# Reading side-chain swaps in a minibinder for elongation factor P

The binder covers a patch of β-strands and loops on Mycoplasma translation elongation factor P, where nonpolar and aromatic side chains lie among several glutamates. All structures and binding effects described here come from computation, and none has been measured in a laboratory.

Target sequence: MSSDRILEARELRAGQTVLWKGVPHLVLDHSFNKTAMRGGLVKCKLKNLYTKSIVTEELSNQRLEKAILSKREAIFTHREGQNSKFCDTETYEEYSLLSSDYPEITVFLEEGCSLQLVWFEDKLIDFVLPEKVKLTIEELVPVNSEVQKAIFKTGFECLVPLFCKTGEGVWISTSNGKYHSK

Starting binder, 66 residues: SIMREILRRYPGLQRYFVALFVKALRMRMRVGEAIDSGDDNPDNRRALRALDEFIEELKEAWIENR

A model of the two together, with the target as the first chain:
């Protein structure tokens, strides 16, 4: 009986999360046919938060349940074999994931990096990285007279200015994977 | 180590050792940021080394208790 958890299709906006066929989906795009002659047609792009697949659905006259997501502050603690290890900073509960399943985030993680873990009920479904992370340069490979390639302790690679040295930490933007600052 | 033996005998204390580990990692990050922002002095460098050693001891105790 919680009407606050029910949304009509015409009320959907990009950025909301809803249950669709029992699975949390992110609304990516929403269009509403303003012509009243057809009773208001609603098309939505929905991203399945388990599979990351995107579908477009027509949702006329449908009511959808909100998917309530939880974001929990966590810290990357260490690598253990093929696993990346995390700790919730409030409960100190430990989590493990296979590093090869999440290469787009684990290459940005050194010990002590804060991030958010995103949950739906008891299932971990996403991560929110900081906008920038500090990574330690393990190796430098010459490229040209303006830049060199850094290979970081995490295995991440990007171009850095020539003044960077092996063993230094540098800031990397997580949104584009590029050098940000020293 | 004494930390490993404590965790072996009293596994219910693991949550407190995990809390210490997380706090030590956060403190290391703060000391590192202070050094990066211009407070690069012998006291901060010594603190960073001490934190690295402490964190390593906690990791060894924690990993061996699994």
């Amino acid at each position: 009986m919680s009407s606050d958890r029910i949304l009509e299709a015409r009320e959907l906006r990009a950025g909301q999360t809803v249950l669709w066929k029992g699975v949390p989906h992110l609304v990516l795009d929403h269009s509403f046919n303003k012509t009243a002659m057809r009773g208001g047609l609603v098309k939505c792009k929905l991203k399945n938060l388990y599979t990351k697949s995107i579908v477009t659905e027509e949702l006329s006259n449908q009511r959808l349940e909100k998917a309530i997501l939880s974001k929990r502050e966590a810290i990357f603690t260490h690598r253990e074999g093929q696993n990346s290890k995390f700790c919730d900073t409030e409960t100190y509960e430990e989590y493990s994931l296979l590093s090869s399943d999440y290469p787009e985030i684990t290459v940005f993680l050194e010990e002590g990096c804060s991030l958010q873990l995103v949950w739906f009920e008891d299932k971990l479904i996403d991560f929110v990285l900081p906008e920038k992370v500090k990574l330690t340069i393990e190796e430098l490979v010459p490229v040209n007279s303006e830049v060199q390639k850094a290979i970081f302790k995490t295995g991440f690679e990007c171009l850095v200015p020539l003044f960077c040295k092996t063993g230094e930490g540098v800031w990397i933007s997580t949104s584009n994977g590029k050098y940000h600052s020293k | 180590s004494i930390m490993r033996e404590i965790l072996r005998r009293y596994p219910g204390l693991q949550r407190y050792f995990v809390a210490l580990f997380v706090k030590a990692l956060r403190m290391r990050m703060r000391v590192g940021e202070a050094i990066d922002s211009g407070d690069d002095n012998p006291d901060n460098r010594r603190a960073l080394r001490a934190l690295d050693e402490f964190i390593e001891e906690l990791k060894e105790a924690w990993i061996e208790n699994r």

Each step applies swaps to the baseline, the best design so far. Residues belong to the binder unless marked as the target's.

## Step 1

Problem: How does Q14R/F21L compare with the starting design?

Solution: It is predicted to bind better and becomes the baseline. In helix 2, Arg14 turns a hydrogen bond with target Glu94 into a salt bridge, while Leu21 rests on target Thr77 as phenylalanine does. Charge pairing may explain the gain, but neither swap is tested alone.

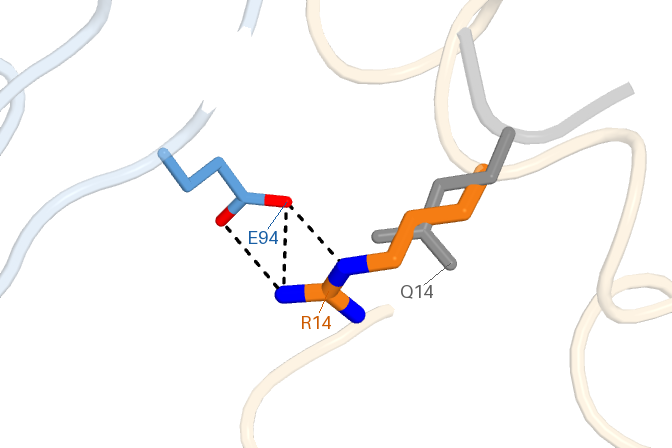
Q14R beside target Glu94, with the old side chain gray, the new one orange and the target blue. Throughout, dashed lines are the polar contacts of just the one model drawn; some don't hold up in repeat predictions, and the text doesn't count them.

## Step 2

Problem: What follows from L25R/R66I?

Solution: The pair is predicted to be severely damaging. In the baseline, Leu25 of helix 2 nestles against target Thr77, Glu111 and Gly112, while terminal Arg66 has no stable partner. The variant cannot be placed reliably, perhaps because a long, charged arginine fits Leu25's site poorly.

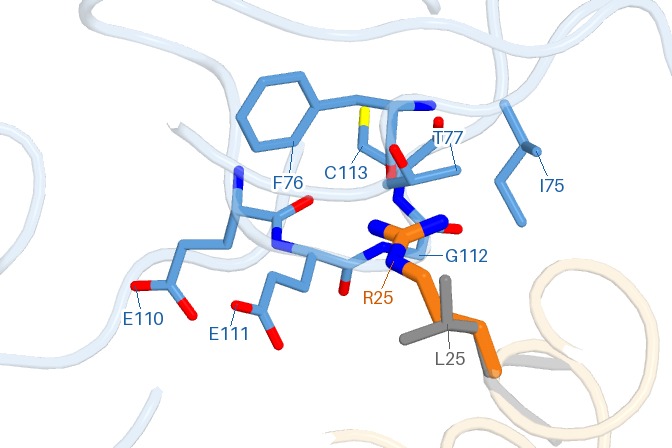
L25R overlaid on the baseline pose, near target Thr77, Glu111 and Gly112.

## Step 3

Problem: Where does V22I/K59N rank?

Solution: It scores level with the baseline, which stays. Ile22 keeps target Cys87 and Tyr92 as neighbours, trading target Ile75 for Thr89. In helix 3, Asn59 gives up lysine's salt bridge to target Glu111 but hydrogen-bonds to target His78, so gains and losses may cancel.

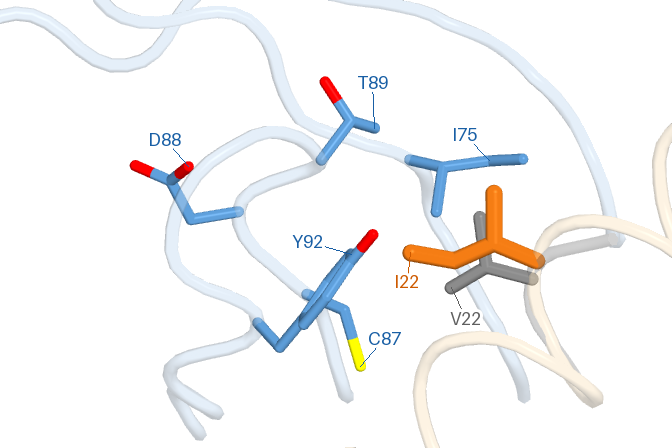
V22I among target Ile75, Cys87, Thr89 and Tyr92.

## Step 4

Problem: What does D36P/I63P do?

Solution: The variant is predicted to bind worse, and its placement is uncertain. Pro36 removes the charge that pairs with target Lys134 and may distort helix 2. The replaced Ile63, in the closing loop, only grazes target His78 and Glu80.

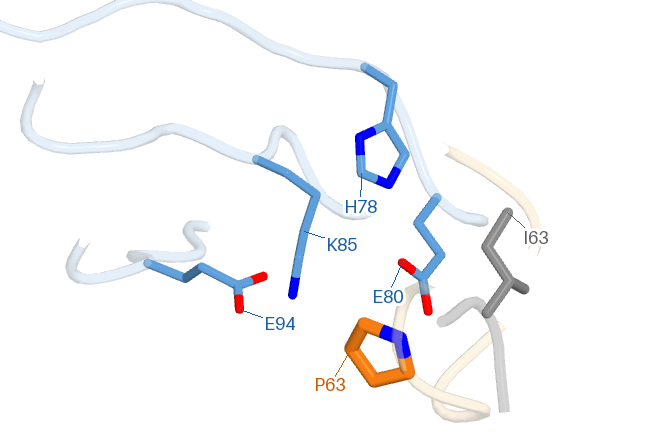
I63P superimposed on the baseline pose, near target His78 and Glu80.

## Step 5

Problem: How does R14N/I63Y fare?

Solution: It scores below the baseline. Tyr63 makes fuller contact with target Glu80 than isoleucine does, but the short, neutral Asn14 loses the salt bridge to target Glu94. That loss plausibly outweighs the added packing.

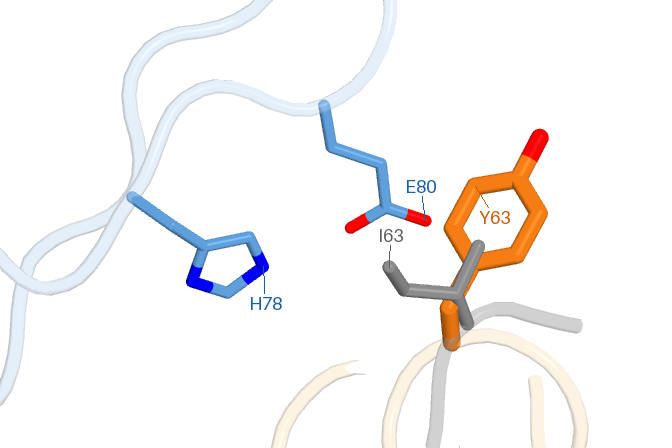
I63Y beside target His78 and Glu80.

## Step 6

Problem: What is the effect of L25Q/M29R?

Solution: This design is predicted to bind far worse, with no dependable pose. Leu25 and Met29, a helical turn apart, both cover target Gly112. Glycine leaves its backbone accessible, and nonpolar side chains probably suit that surface better than these polar replacements.

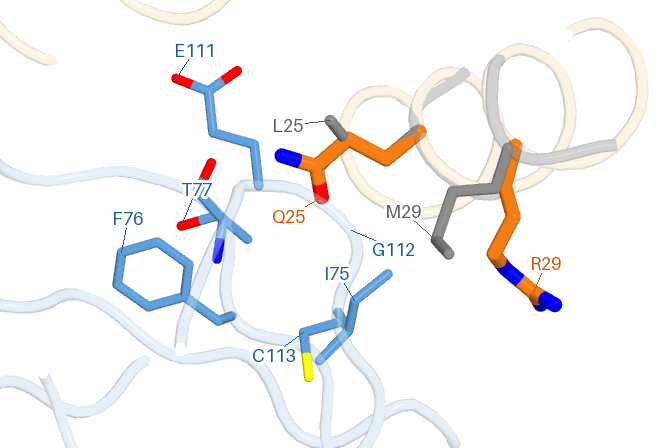
L25Q/M29R overlaid on the baseline pose, around target Thr77, Glu111 and Gly112.

## Step 7

Problem: How does the binder respond to L25T/R26N/W62H?

Solution: It scores far below the baseline. The swaps alter Leu25's seat, Arg26's contact with target Thr89 and Trp62's with target His78. Smaller side chains may leave gaps, though no trustworthy pose is available to show this.

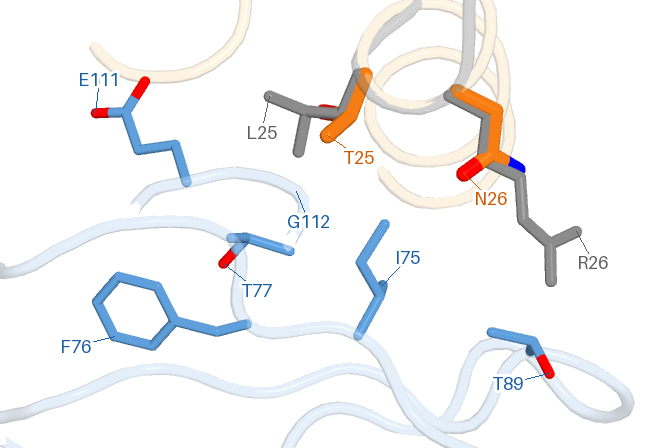
L25T/R26N laid over the baseline pose, near target Thr77, Thr89 and Gly112.

## Step 8

Problem: What happens with A19L/V22L/K23I?

Solution: The combination is predicted to be damaging. In the baseline, Ala19 and Val22 sit against target Tyr92, which Lys23 just brushes. The variant's position is unresolved, but larger leucines could crowd this closely fitted stretch of helix 2.

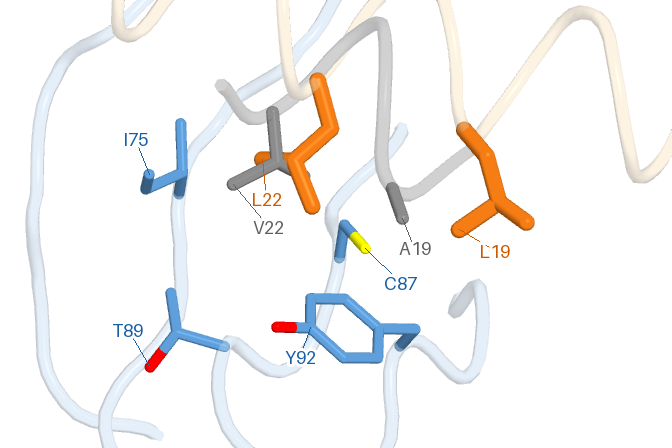
V22L and A19L with target Ile75, Cys87, Thr89 and Tyr92.

## Step 9

Problem: Where does L25H/W62L stand?

Solution: It is predicted to bind much worse, and no convincing pose emerges. Leu62 removes the ring lying on target His78, while His25 brings a polar ring to the site by target Gly112. Every Leu25 replacement accompanies a large drop, suggesting an anchor, although none is tested alone.

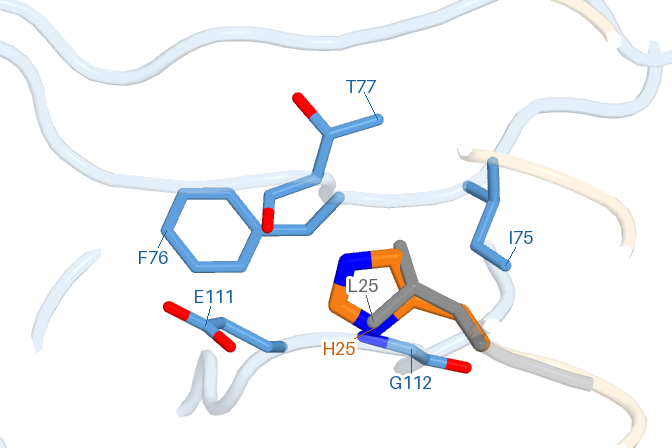
L25H superimposed on the baseline pose, by target Thr77, Glu111 and Gly112.

## Step 10

Problem: What comes of V18Y/D36Y/W62R?

Solution: The set is predicted to be tolerated, with no clear gain, and is not kept. Tyr18 lies along target Tyr92, Glu93 and Glu94, whereas valine touches target Cys87 and Glu94. Tyr36 shifts to target Gly167 and Glu168, and Glu33 takes over the bridge to target Lys134. Arg62 pairs with target Glu80 and Glu94 as Arg14 loses its bridge. These exchanges may balance out.

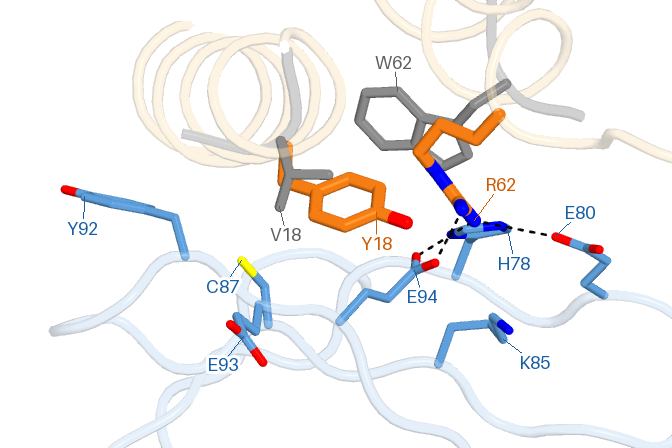
V18Y/W62R with target His78, Glu80, Tyr92 and Glu94.

## Step 11

Problem: How does V18N/W62S/I63Y compare?

Solution: It is predicted to bind far better and becomes the baseline. Asn18 exchanges valine's contacts for packing against target Tyr92 and a hydrogen bond to its backbone. Ser62 lets go of target His78, and Tyr63 settles against target Glu80. The amide's directional bond may help position helix 2, and serine may make room for tyrosine, but their separate contributions are unknown.

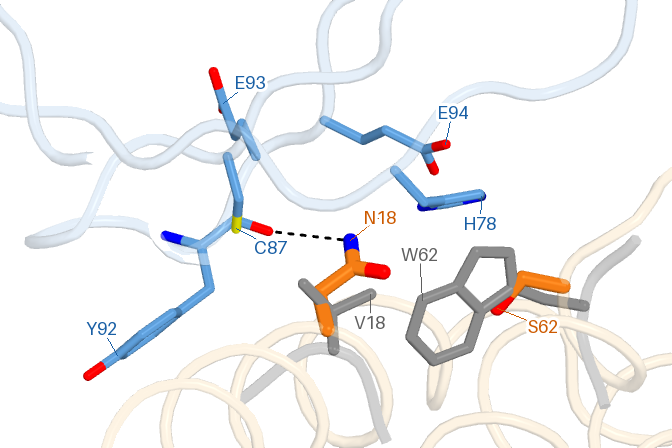
V18N/W62S near target His78, Cys87, Tyr92 and Glu94.

## Step 12

Problem: What does L21Q/M29K/K59H change?

Solution: The design scores far below the baseline. Gln21 still meets target Thr77, but Lys29 loses methionine's hold on target Gly112. His59 hydrogen-bonds to the backbone of target Thr77, while the salt bridges from Lys59 and Arg28 to target Glu111 disappear. Losing both nonpolar cover and charge pairing probably costs more than the new bond repays.

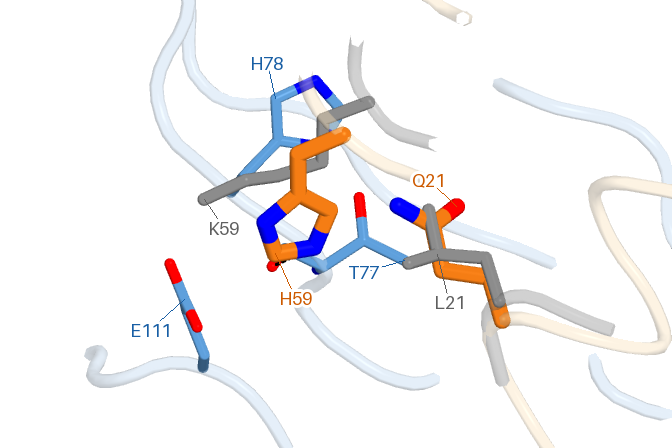
K59H and L21Q beside target Thr77, His78 and Glu111.

## Step 13

Problem: How does A19G/L21R/Y63V perform?

Solution: It is predicted to bind worse. Without alanine's methyl group, Gly19 hardly reaches target Tyr92 and may loosen the helix. Arg21 stays on target Thr77 and adds a hydrogen bond to target His78, and Val63 still touches target Glu80. Arg28's bridge to target Glu111 is lost, which may also contribute.

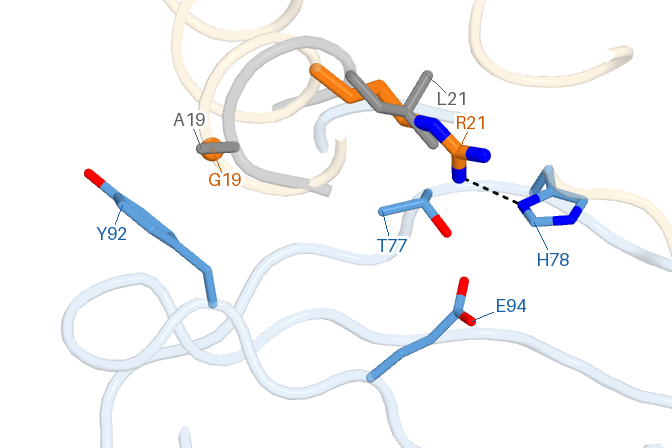
L21R and A19G near target Thr77, His78 and Tyr92.

## Step 14

Problem: What results from R15Q/A19L?

Solution: These swaps are predicted to be highly damaging. The binder adopts a different pose, carrying both positions from target Tyr92 to the loop around target Gly112. As in step 8, leucine may be too bulky for Ala19's place.

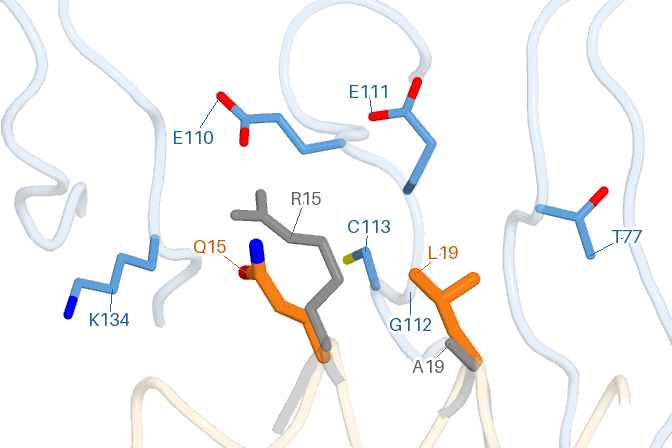
R15Q/A19L with the old binder laid onto the new pose, near target Glu111 and Gly112.

## Step 15

Problem: Where does R15W/V22M land?

Solution: It scores far below the baseline. Trp15 lies more fully against target Tyr92, and Met22 extends valine's contacts to target Ile75, Asp88 and Thr89. Arg28 loses its bridge to target Glu111, but the contacts do not readily explain so large a drop.

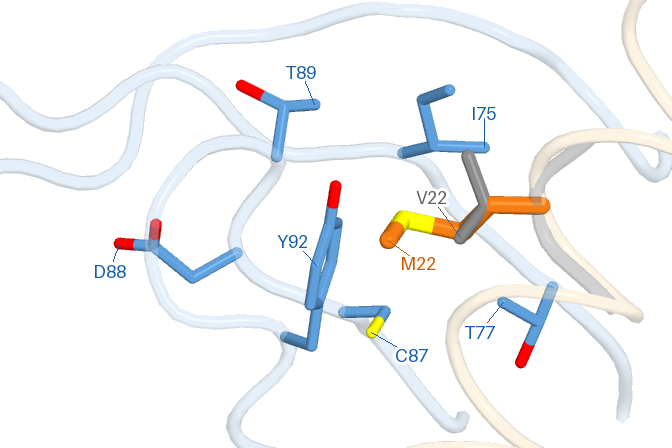
V22M among target Ile75, Cys87, Asp88, Thr89 and Tyr92.

## Step 16

Problem: What is the outcome of N18R/R26Q/F54L?

Solution: The variant is predicted to bind worse. Arg18 keeps the backbone bond to target Tyr92 and adds a salt bridge to target Glu94. Gln26 remains on target Ile75, and position 54 has no lasting target contact either way. Possible costs are position 18's lost packing against target Tyr92 and Tyr63's shift from target Glu80 to Thr77 and His78.

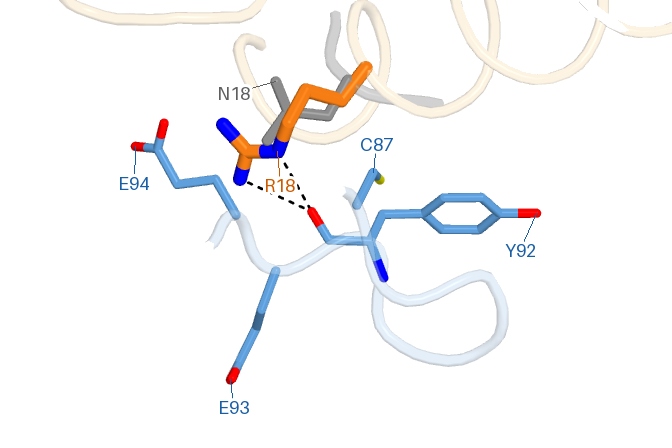
N18R with target Cys87, Tyr92, Glu93 and Glu94.

## Step 17

Problem: How does K59N/E64R fare?

Solution: It scores below the baseline. Asn59 again trades the bridge to target Glu111 for a hydrogen bond to target His78. Arg64's backbone bonds to target Glu80, and Met29 leaves target Gly112. Since K59N is tolerated in step 3, the cost may lie with E64R or the changed surroundings.

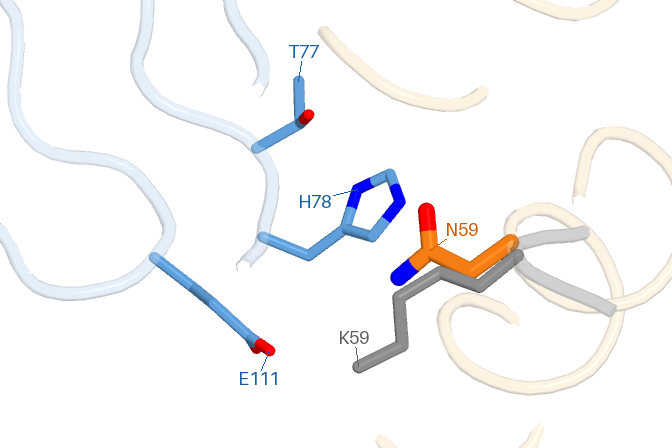
K59N beside target Thr77, His78 and Glu111.

## The resulting design

The best design comes from step 11. It carries Q14R/V18N/F21L/W62S/I63Y and is predicted to bind far better than the start.

Final sequence: SIMREILRRYPGLRRYFNALLVKALRMRMRVGEAIDSGDDNPDNRRALRALDEFIEELKEASYENR

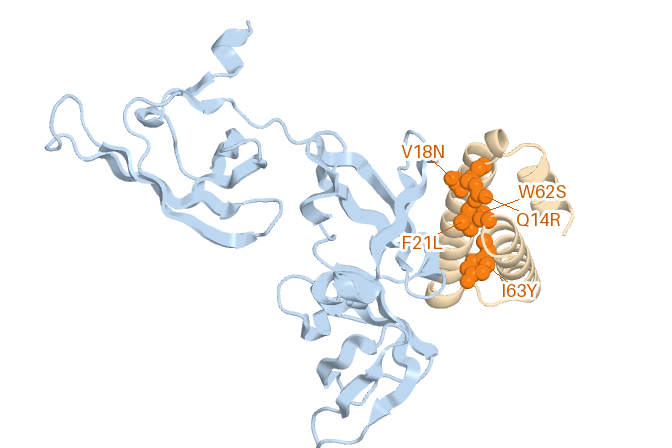
The final complex, with the target pale blue, the binder pale orange and side chains that differ from the start as orange spheres.

## What this target wants

The predictions favor a closely fitted, mostly nonpolar face on helix 2: small Ala19 and Val22 against target Tyr92, Leu21 on target Thr77, and Leu25 and Met29 over target Gly112. Around it, they favor a design with Asn18 bonding to the backbone of target Tyr92, Tyr63 against target Glu80, positive Arg28 and Lys59 by target Glu111, and negative Asp36 by target Lys134.

They argue against polar replacements at 25 and 29, glycine or leucine at 19, leucine or methionine at 22, and prolines at 36 and 63. Because the swaps come in groups, each preference is an inference, and extra contacts alone do not ensure better predicted binding.